# Replacements in an antibody Fv modelled against a MarR-type protein

An aspartate at the end of a helix marked the site studied here, with a small nonpolar patch just before it and an arginine-rich helix nearby. The target was an HTH marR-type domain-containing protein from Actinomycetes, possibly a single domain of it. All structures and binding effects were model predictions, and experiments might show otherwise.

Target sequence: MSSTCFQLGVAGAQITRSFSLLIQHTGLTHKQVGLLAVVDADQASSQREIASQLGVTPSLVVSLVDQLASIGAVRRTRSQTDRRVQVVEITDEGRQLLRLATDAAKKLDVELHKHLSPADLQALDRLLPALLRTSSVAASNRP

Starting Fv: VH: QVQLVESGPGRVKPSQTLSLTCTVSGDSISGRFSRWNWIRQPAGKELEWIGRINSAGITVYNPSLKSRVTISVDRSKNEFSLTLNSVTAADTAVYFCGRANFFTGDDYWGQGTLVTVSS VL: AIQMTQSPSTLSASVGDRVTITCRASQDISYKLAWYQQKPGKAPKLLIYDLDRLASGVPTRFSGSGSGTEFTLTISSLQPDDFASYYCQQRGRVRTFGRGTKVEIK

Here is the predicted structure of the unmutated complex.
């Protein structure tokens, strides 16, 4: 099947597998890296906010936070702006692991770009945002 | 290519509300890894970060402005906006909107728009 | 809030000079330090992020160094295009800019 939806799914899975292999030495999964990146960018986030940003279930976020806390990469604390709210914070160990993972992501980008012409890269820059807008419109049309 | 354009009134009277919109083209405001920033610079002075919003609607504000500032998104128009209440002459500045990707550290900035607070 | 103390405020230099600008954070910010260049009437341009990583398209004469609370931007051989203002930024949850350093023709 050559549908755009199916092909994008296959390509995404292949890229994710390649990324997972590149970060294998860190002991992290790609989802754990995603959580670290979100938390690092915001310094602290509630588990509900993390689930929304990653596009995953709250139960998966709880599991990812537990796994990362067990290796000292994150910790749970009280929000500075609302002390009734528990948030997830990245630790110095988590930042070190994240830096290794982001270096791997940049290396993967270099490899992906090797096989694309400049015109292909320009097309990707145009098409990816357009595809994300289509997804947003579809979500807003809920019954 | 990504473009950011600030728009809004060039003059606002003291005690009123400053409202600006940043129109985004060449990228989606709903991108999970993008952060959408507002920054300002008074004439001849240093840059001041105002705050940011992400795709989930999470905002972080400069504490010095937090009581007066709101940042929001309009996904249908691919825009994000700044509201600053109770303005004074000290709020006169060039206002920039910006996009940052937190994996690569790359930034894109608009050209800026001057807002003058005067009677 | 994290305060960023940037020095010098103004620096006079000639083409070819080695230029050093420093930035000190009021508390440890790890690697979360960026450097920006700004020319009059223009938006800032990112030079260095994550302490020592060159942004895309930035010449290799620019480099960043430091750790924890003390950081340095170095221009190894100043070019005519490098006369501008330079800002450090700490990139924690709340972002803070230094006051800037204006690099002028001697």
């Amino acid at each position: 099947m050559s549908s755009t939806c199916f092909q994008l799914g296959v390509a995404g899975a292949q890229i994710t597998r390649s990324f997972s292999l590149l970060i294998q030495h860190t002991g992290l999964t790609h989802k754990q890296v995603g959580l670290l990146a979100v938390v690092d960018a915001d310094q602290a986030s509630s588990q509900r906010e993390i689930a929304s940003q990653l596009g995953v279930t709250p139960s998966l976020v709880v599991s990812l936070v537990d796994q990362l806390a067990s290796i000292g990469a994150v910790r749970r604390t009280r929000s500075q702006t609302d002390r009734r709210v528990q948030v997830v914070e990245i630790t110095d160990e988590g930042r070190q692991l994240l830096r290794l993972a982001t270096d791997a992501a940049k290396k993967l980008d270099v490899e992906l770009h090797k096989h694309l012409s400049p015109a292909d890269l320009q097309a990707l820059d145009r098409l990816l945002p357009a595809l994300l807008r289509t997804s947003s419109v579809a979500a807003s049309n809920r019954p | 290519q990504v473009q950011l354009v600030e728009s809004g009134p060039g003059r606002v009277k003291p005690s009123q509300t400053l409202s600006l919109t940043c129109t985004v083209s060449g990228d989606s405001i709903s991108g999970r890894f993008s952060r959408w920033n507002w920054i300002r610079q008074p004439a001849g002075k240093e840059l001041e970060w105002i705050g940011r919003i992400n795709s989930a609607g999470i905002t972080v504000y400069n504490p010095s402005l937090k009581s007066r500032v709101t940042i929001s998104v309009d996904r249908s128009k691919n825009e994000f906006s700044l509201t600053l209440n109770s303005v004074t002459a000290a709020d006169t500045a060039v206002y920039f909107c910006g996009r940052a990707n937190f994996f690569t550290g790359d930034d894109y900035w608009g050209q800026g728009t001057l807002v003058t607070v005067s009677s | 809030a994290i305060q960023m103390t940037q020095s010098p405020s103004t620096l006079s230099a000639s083409v070819g000079d080695r230029v050093t600008i420093t930035c000190r954070a009021s508390q440890d910010i790890s690697y979360k330090l960026a450097w920006y260049q700004q020319k009059p009437g223009k938006a800032p341009k990112l030079l260095i992020y994550d302490l020592d990583r060159l942004a895309s398209g930035v010449p290799t004469r620019f480099s960043g160094s430091g750790s924890g609370t003390e950081f340095t931007l170095t221009i190894s051989s100043l070019q005519p295009d490098d006369f501008a203002s330079y800002y450090c930024q700490q990139r924690g949850r709340v972002r803070t800019f230094g006051r800037g350093t204006k690099v002028e023709i001697k």

Numbering ran sequentially along each chain. Antibody residues are marked VH or VL, and unmarked residues belong to the target. Each step was compared with the template, the best design up to that point.

Initially, VH Arg52 formed a salt bridge with that aspartate, Asp42, while VH Phe102 and VH Phe103 covered the nonpolar patch. VL side chains paired with Asp40, Arg99 and Asp103.

## Step 1: VH aspartate 27 to glutamate

VH Asp27, in CDR-H1, grazed Pro129 and Arg133. Its replacement by glutamate probably weakened the predicted interaction, and the template was kept. The variant could not be placed reliably on the target. Since the charge was unchanged, the extra length may have been unhelpful.

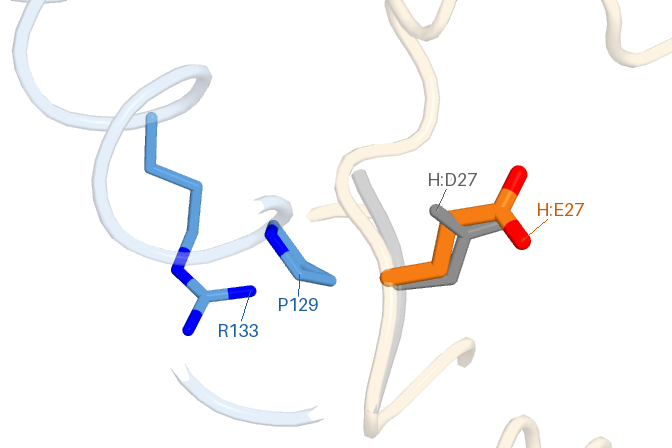
VH aspartate 27 to glutamate, overlaid on the template's pose near Pro129 and Arg133, with the old side chain gray, the new one orange and target residues blue. In every panel, a dashed line is a polar contact in that particular model; the discussion ignores those that don't recur across predictions.

## Step 2: VH asparagine 54 to arginine, VL lysine 32 to arginine

VH Asn54, in CDR-H2, hydrogen-bonded to Gln53, and VL Lys32, in CDR-L1, formed a salt bridge with Asp40. The double-arginine variant looked like a worse binder than the template in the model and was set aside. No dependable binding arrangement emerged, so contacts could not explain the loss.

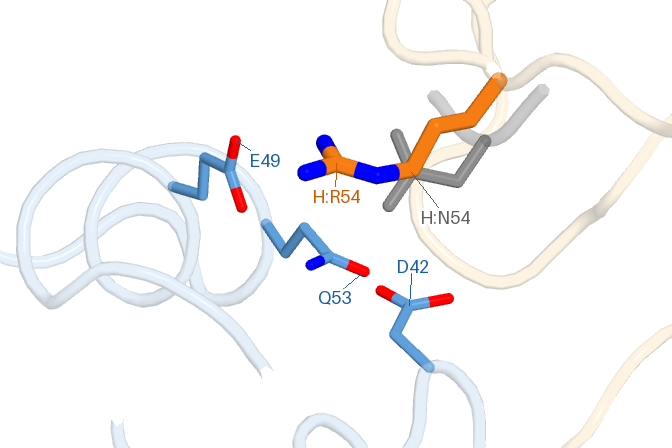
VH asparagine 54 to arginine, with Asp42, Glu49 and Gln53.

## Step 3: VL aspartate 50 to arginine

VL Asp50, in CDR-L2, lay at the edge of contact with Arg99. Predicted binding after the charge reversal was weaker, and the template stood. The variant's position was uncertain, but an arginine here would plausibly be repelled by Arg99 and Lys106.

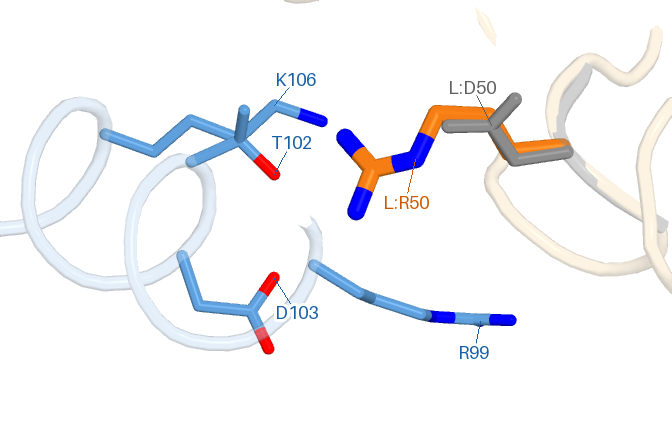
VL aspartate 50 to arginine, overlaid on the template's pose near Arg99, Thr102, Asp103 and Lys106.

## Step 4: VH asparagine 54 to aspartate, VL aspartate 50 to tyrosine, VL glycine 92 to serine

VH Asn54 bonded to Gln53, VL Asp50 brushed Arg99, and VL Gly92, in CDR-L3, had no consistent partner. The variant's modelled engagement with the target faded, and it was dropped. Its placement was unresolved. Putting an acid near Asp42 or removing one near Arg99 could have hurt, but the replacements were not separated.

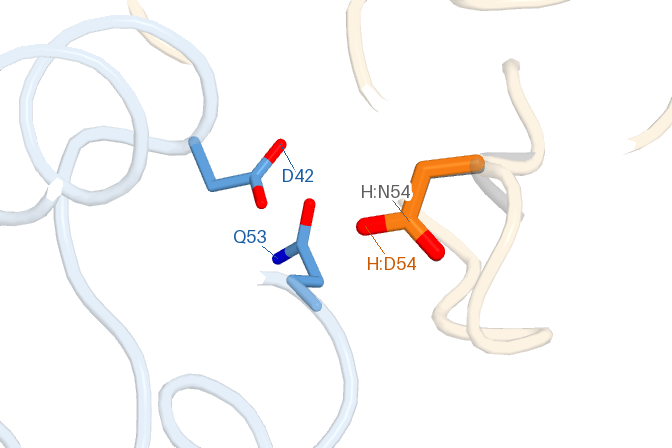
VH asparagine 54 to aspartate, overlaid on the template's pose near Asp42 and Gln53.

## Step 5: VH asparagine 54 to arginine, VH alanine 56 to aspartate, VL lysine 32 to arginine

VH Asn54 and VL Lys32 held Gln53 and Asp40, respectively, while VH Ala56 skimmed Glu49, Ser52 and Gln53. Together, the replacements strengthened the predicted interaction, and the variant became the template.

The Fv shifted on the target. VH Arg54 formed a salt bridge with Asp42 and bonded to the Glu49 backbone, and VH Asp56 hydrogen-bonded to Ser52. VL Arg32 kept the Asp40 bridge and reached Gln43, although it approached the like-charged Arg95. Only VH Asp56 distinguished this variant from step 2, so it made the difference in this background, perhaps by offsetting the positive charge of CDR-H2.

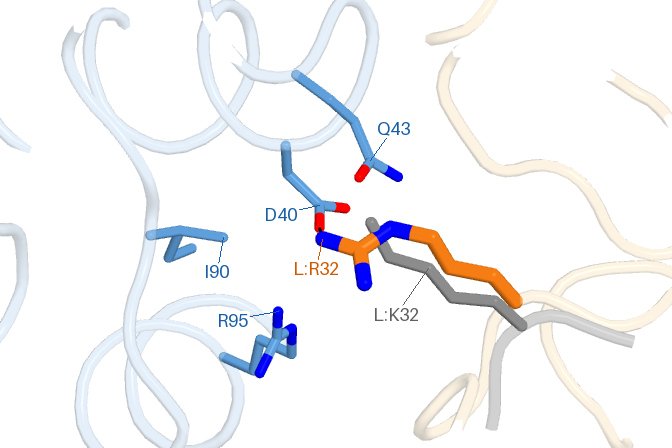
VL lysine 32 to arginine, with Asp40, Gln43, Ile90 and Arg95.

## Step 6: VH aspartate 56 to glycine

VH Asp56 hydrogen-bonded to Ser52. The glycine variant looked like a poorer binder in the model, so the aspartate stayed. Glycine made no lasting contact, and VH Arg54 lost its bond to the Glu49 backbone. As in step 2, VH Arg54 fared badly without the neighbouring acid, which suggested that the aspartate supported the loop.

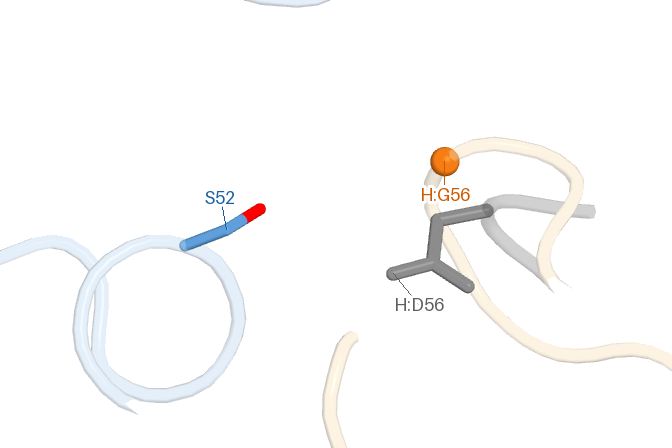
VH aspartate 56 to glycine, with Ser52.

## Step 7: VL arginine 93 to lysine

VL Arg93, in CDR-L3, lightly touched Asp42, Gln43 and Ala44. Computed binding after the replacement was about the same, and the template was retained. The lysine rested against Gln43, and VL Arg32 gained a hydrogen bond there, while VH bonds to Glu49, Ser52 and Gln53 lapsed. Either basic side chain apparently served.

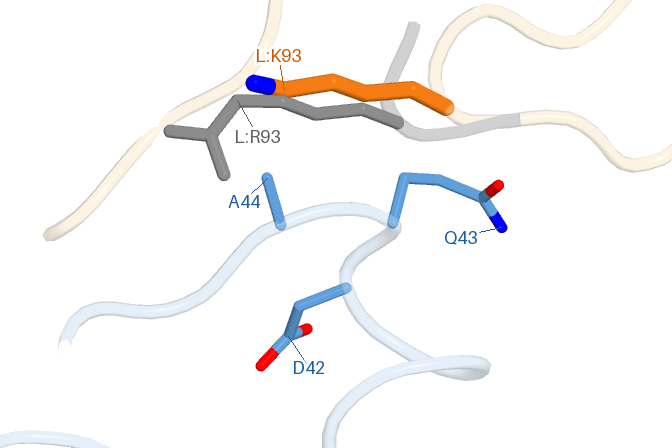
VL arginine 93 to lysine, with Asp42, Gln43 and Ala44.

## Step 8: VH arginine 32 to lysine, VL serine 30 to valine

VH Arg32, in CDR-H1, bonded to Gln53 through its own backbone and also to the Leu54 backbone. VL Ser30, in CDR-L1, lay against Arg95. The variant's predicted engagement remained roughly steady, and it was not adopted. The lysine kept only the Gln53 bond, which needed no particular side chain. The valine touched Asp92 as well as Arg95, perhaps compensating for bonds lost elsewhere to Asp40 and Thr102.

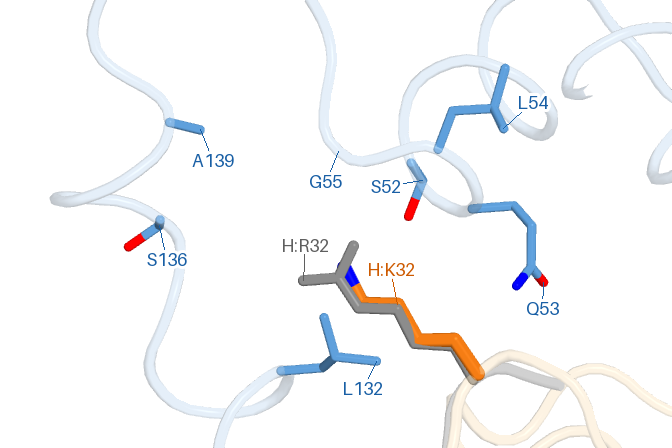
VH arginine 32 to lysine, with Ser52, Gln53, Leu54 and Gly55.

## Step 9: VH phenylalanine 103 to leucine, VL arginine 91 to tyrosine

VH Phe103, in CDR-H3, leaned on Ala37, and VL Arg91, in CDR-L3, grazed Gln43. The pair of replacements weakened the computed interaction and was discarded. The model settled on no clear complex. Reduced cover over Ala37 or lost positive charge near the acidic helix end may have been responsible.

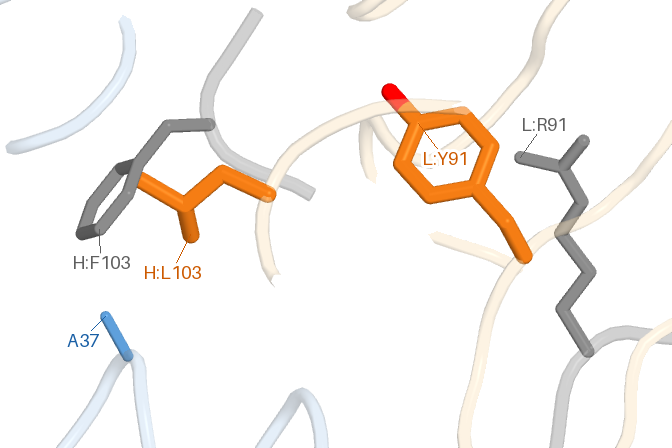
VH phenylalanine 103 to leucine and VL arginine 91 to tyrosine, with Ala37.

## Step 10: VH arginine 54 to histidine

VH Arg54 bridged to Asp42 and bonded to the Glu49 backbone. The histidine variant looked like a far worse binder in the model, and the arginine was kept. No reliable placement was found. Histidine, shorter and mostly uncharged, presumably could not sustain the links on which the shifted arrangement relied.

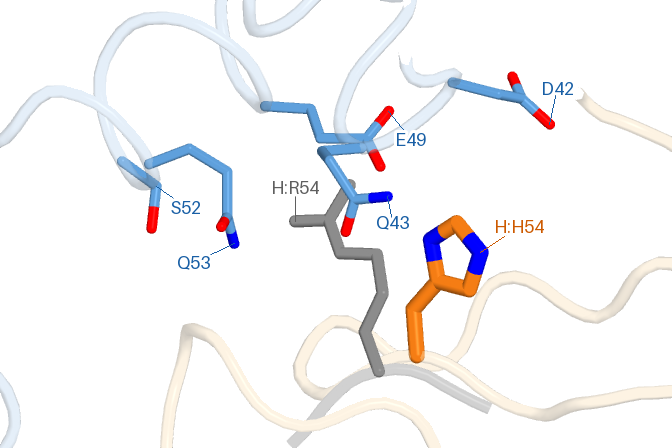
VH arginine 54 to histidine, with Asp42, Glu49 and Gln53.

## Step 11: VH serine 55 to asparagine, VL tyrosine 31 to methionine

VH Ser55, in CDR-H2, had no regular partner. VL Tyr31, in CDR-L1, bonded to Asp40 and lay against Arg95 and Arg99. Predicted binding after both replacements was stronger, and this variant became the template.

VH Asn55 hydrogen-bonded to Gln53, plausibly through its longer reach, and VL Met31 retained only the Arg99 contact. VL Ser30 gained a bond to Asp92, and the VL Arg91 backbone one to Gln43. Several VH bonds disappeared, including that from VH Asp56 to Ser52, which was evidently dispensable. Neither replacement could be credited alone.

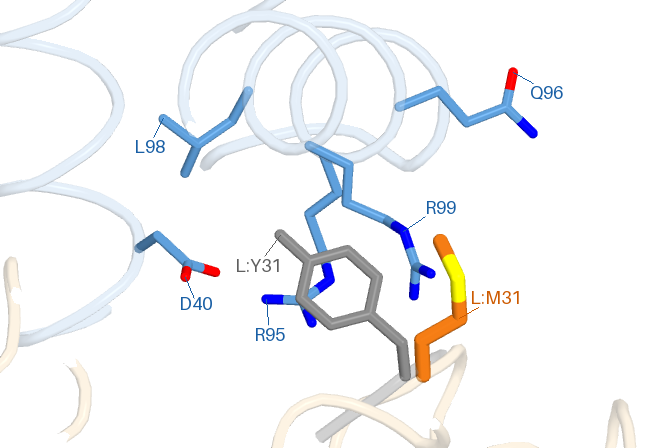
VL tyrosine 31 to methionine, with Asp40, Arg95 and Arg99.

## Step 12: VH arginine 52 to tryptophan, VH aspartate 56 to phenylalanine, VL aspartate 52 to lysine

VH Arg52 paired with Asp42, VH Asp56 brushed Ser52 and Gln53, and VL Asp52, in CDR-L2, paired with Arg99. The variant's modelled engagement fell sharply, and the template stood. Its position could not be established. Removing the salt-bridge partners, adding bulk to CDR-H2 and facing Arg99 with a lysine could each have contributed.

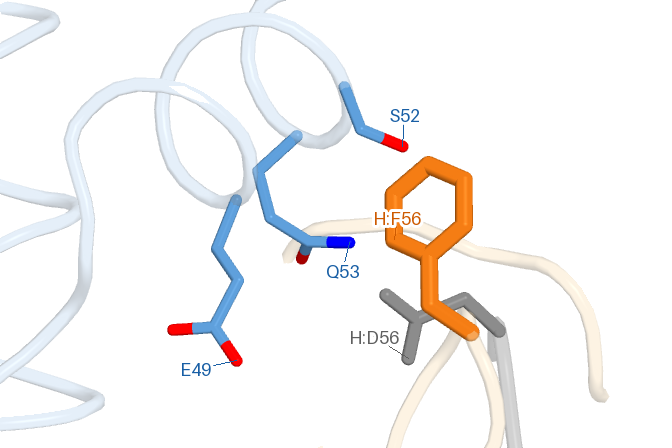
VH aspartate 56 to phenylalanine, overlaid on the template's pose near Glu49, Ser52 and Gln53.

## Step 13: VH isoleucine 58 to threonine, VH phenylalanine 102 to leucine

VH Ile58, in CDR-H2, just reached Glu49, and VH Phe102, in CDR-H3, covered Ala37, Val38 and Ala41. The replacements strengthened the predicted interaction and were carried forward. The threonine had no persistent contact, the leucine touched only Val38 and Ala41, and the VH Gln1 backbone bonded to Asp125. These contacts did not clearly explain the gain, although the patch apparently needed no aromatic ring at VH position 102.

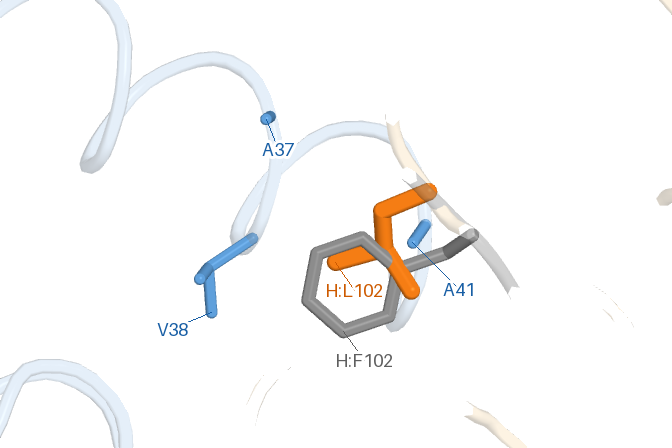
VH phenylalanine 102 to leucine, with Ala37, Val38 and Ala41.

## Step 14: VH isoleucine 29 to valine

VH Ile29, in CDR-H1, made no sustained contact. The valine variant looked like neither a better nor a worse binder in the model, and the template was unchanged. Valine also stayed clear of the target, which probably explained the tolerance.

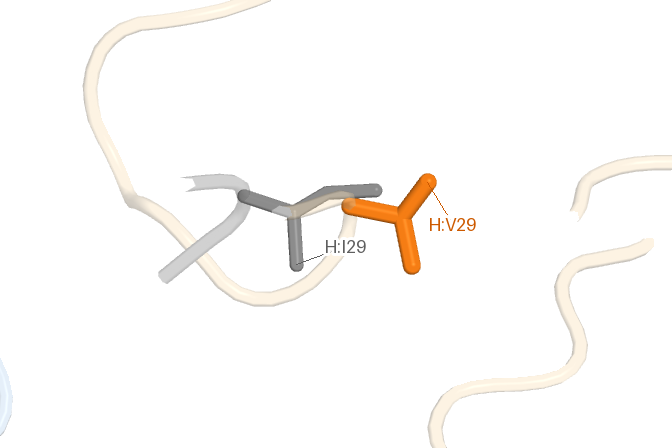
VH isoleucine 29 to valine, with no target residue close enough to be drawn.

## Step 15: VH arginine 32 to tyrosine

VH Arg32 bonded to the Ser52 backbone and lay against Gln53. Expected binding after the replacement was about the same, so the arginine remained. Tyrosine kept only the Gln53 contact, while VL Asp50 gained a salt bridge with Arg99. Taken with step 8, this suggested that the position accepted various large side chains.

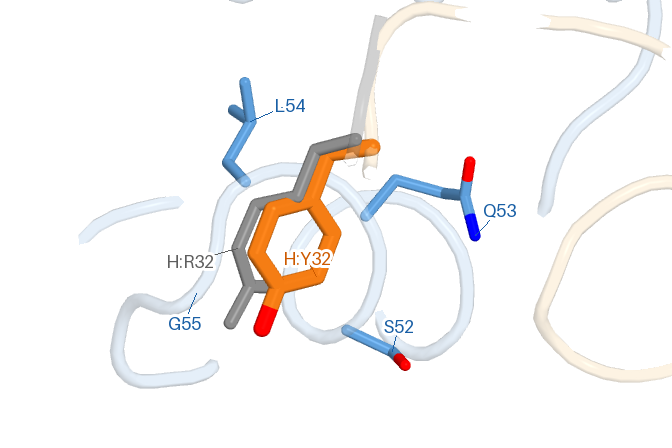
VH arginine 32 to tyrosine, with Ser52, Gln53, Leu54 and Gly55.

## Step 16: VH aspartate 27 to asparagine, VH leucine 102 to threonine

VH Asp27 skimmed Pro129, and VH Leu102 rested on Val38 and Ala41. The variant's predicted engagement faded, and it was not kept. The asparagine lost touch with the target, the threonine met only Ala41, and the VH Gln1 bond to Asp125 vanished. A hydroxyl probably suited the nonpolar patch poorly, though the lost charge at VH position 27 may also have mattered.

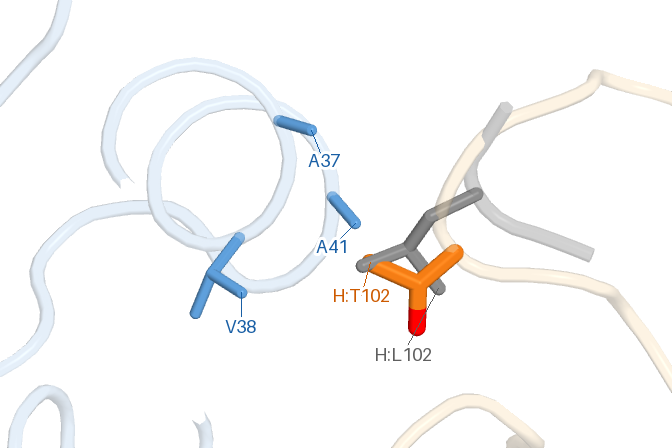
VH leucine 102 to threonine, with Ala37, Val38 and Ala41.

## Step 17: VH leucine 102 to valine

VH Leu102 contacted Val38 and Ala41. Its replacement by valine strengthened the computed interaction, and the variant became the template. Valine reached Ala37 as well. It resembled threonine in shape but lacked the hydroxyl, and it spanned the same residues as phenylalanine with less bulk, suggesting that the patch preferred a compact hydrocarbon.

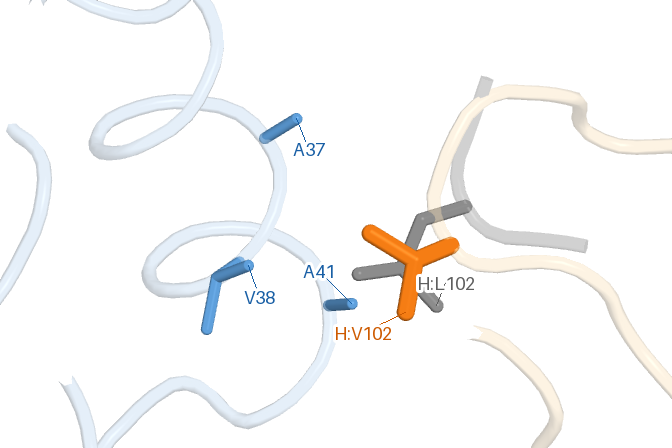
VH leucine 102 to valine, with Ala37, Val38 and Ala41.

## The resulting design

The step 17 variant was the best overall, with a confidently modelled interface and far better predicted binding than the starting Fv. It carried VH Arg54, VH Asn55, VH Asp56, VH Thr58, VH Val102, VL Met31 and VL Arg32.

Final Fv: VH: QVQLVESGPGRVKPSQTLSLTCTVSGDSISGRFSRWNWIRQPAGKELEWIGRIRNDGTTVYNPSLKSRVTISVDRSKNEFSLTLNSVTAADTAVYFCGRANVFTGDDYWGQGTLVTVSS VL: AIQMTQSPSTLSASVGDRVTITCRASQDISMRLAWYQQKPGKAPKLLIYDLDRLASGVPTRFSGSGSGTEFTLTISSLQPDDFASYYCQQRGRVRTFGRGTKVEIK

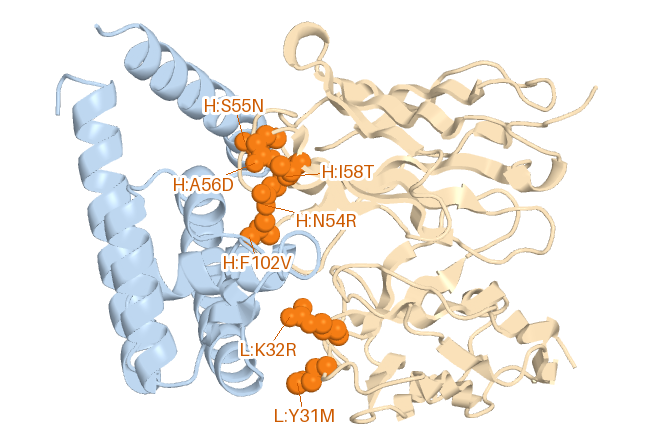
The final complex, with the target pale blue, the Fv pale orange and side chains that differ from the start as orange spheres.

## What the predictions favored

The predictions favored long, basic side chains around the acidic helix end. VH Arg35, VH Arg52 and VH Arg54 converged on Asp42, VH Arg54 also paired with Glu49, and VL Arg32 held Asp40. VH Arg54 was favored only alongside VH Asp56, with the amide of VH Asn55 bonding to Gln53.

The patch of Ala37, Val38 and Ala41 was best served by compact, nonpolar VH Val102, flanked by VH Phe33 and VH Phe103. Near Arg99, the preferred designs kept acids at VL positions 50 and 52, while VL Arg53 paired with Asp103. VH positions 29 and 32 and VL position 93 tolerated the replacements tried.

The clearest changes to avoid were histidine at VH position 54, glycine at VH position 56 and arginine at VL position 50. Threonine at VH position 102, aromatic residues at VH positions 52 and 56, and lysine at VL position 52 were also disfavored, but were tested only in combinations.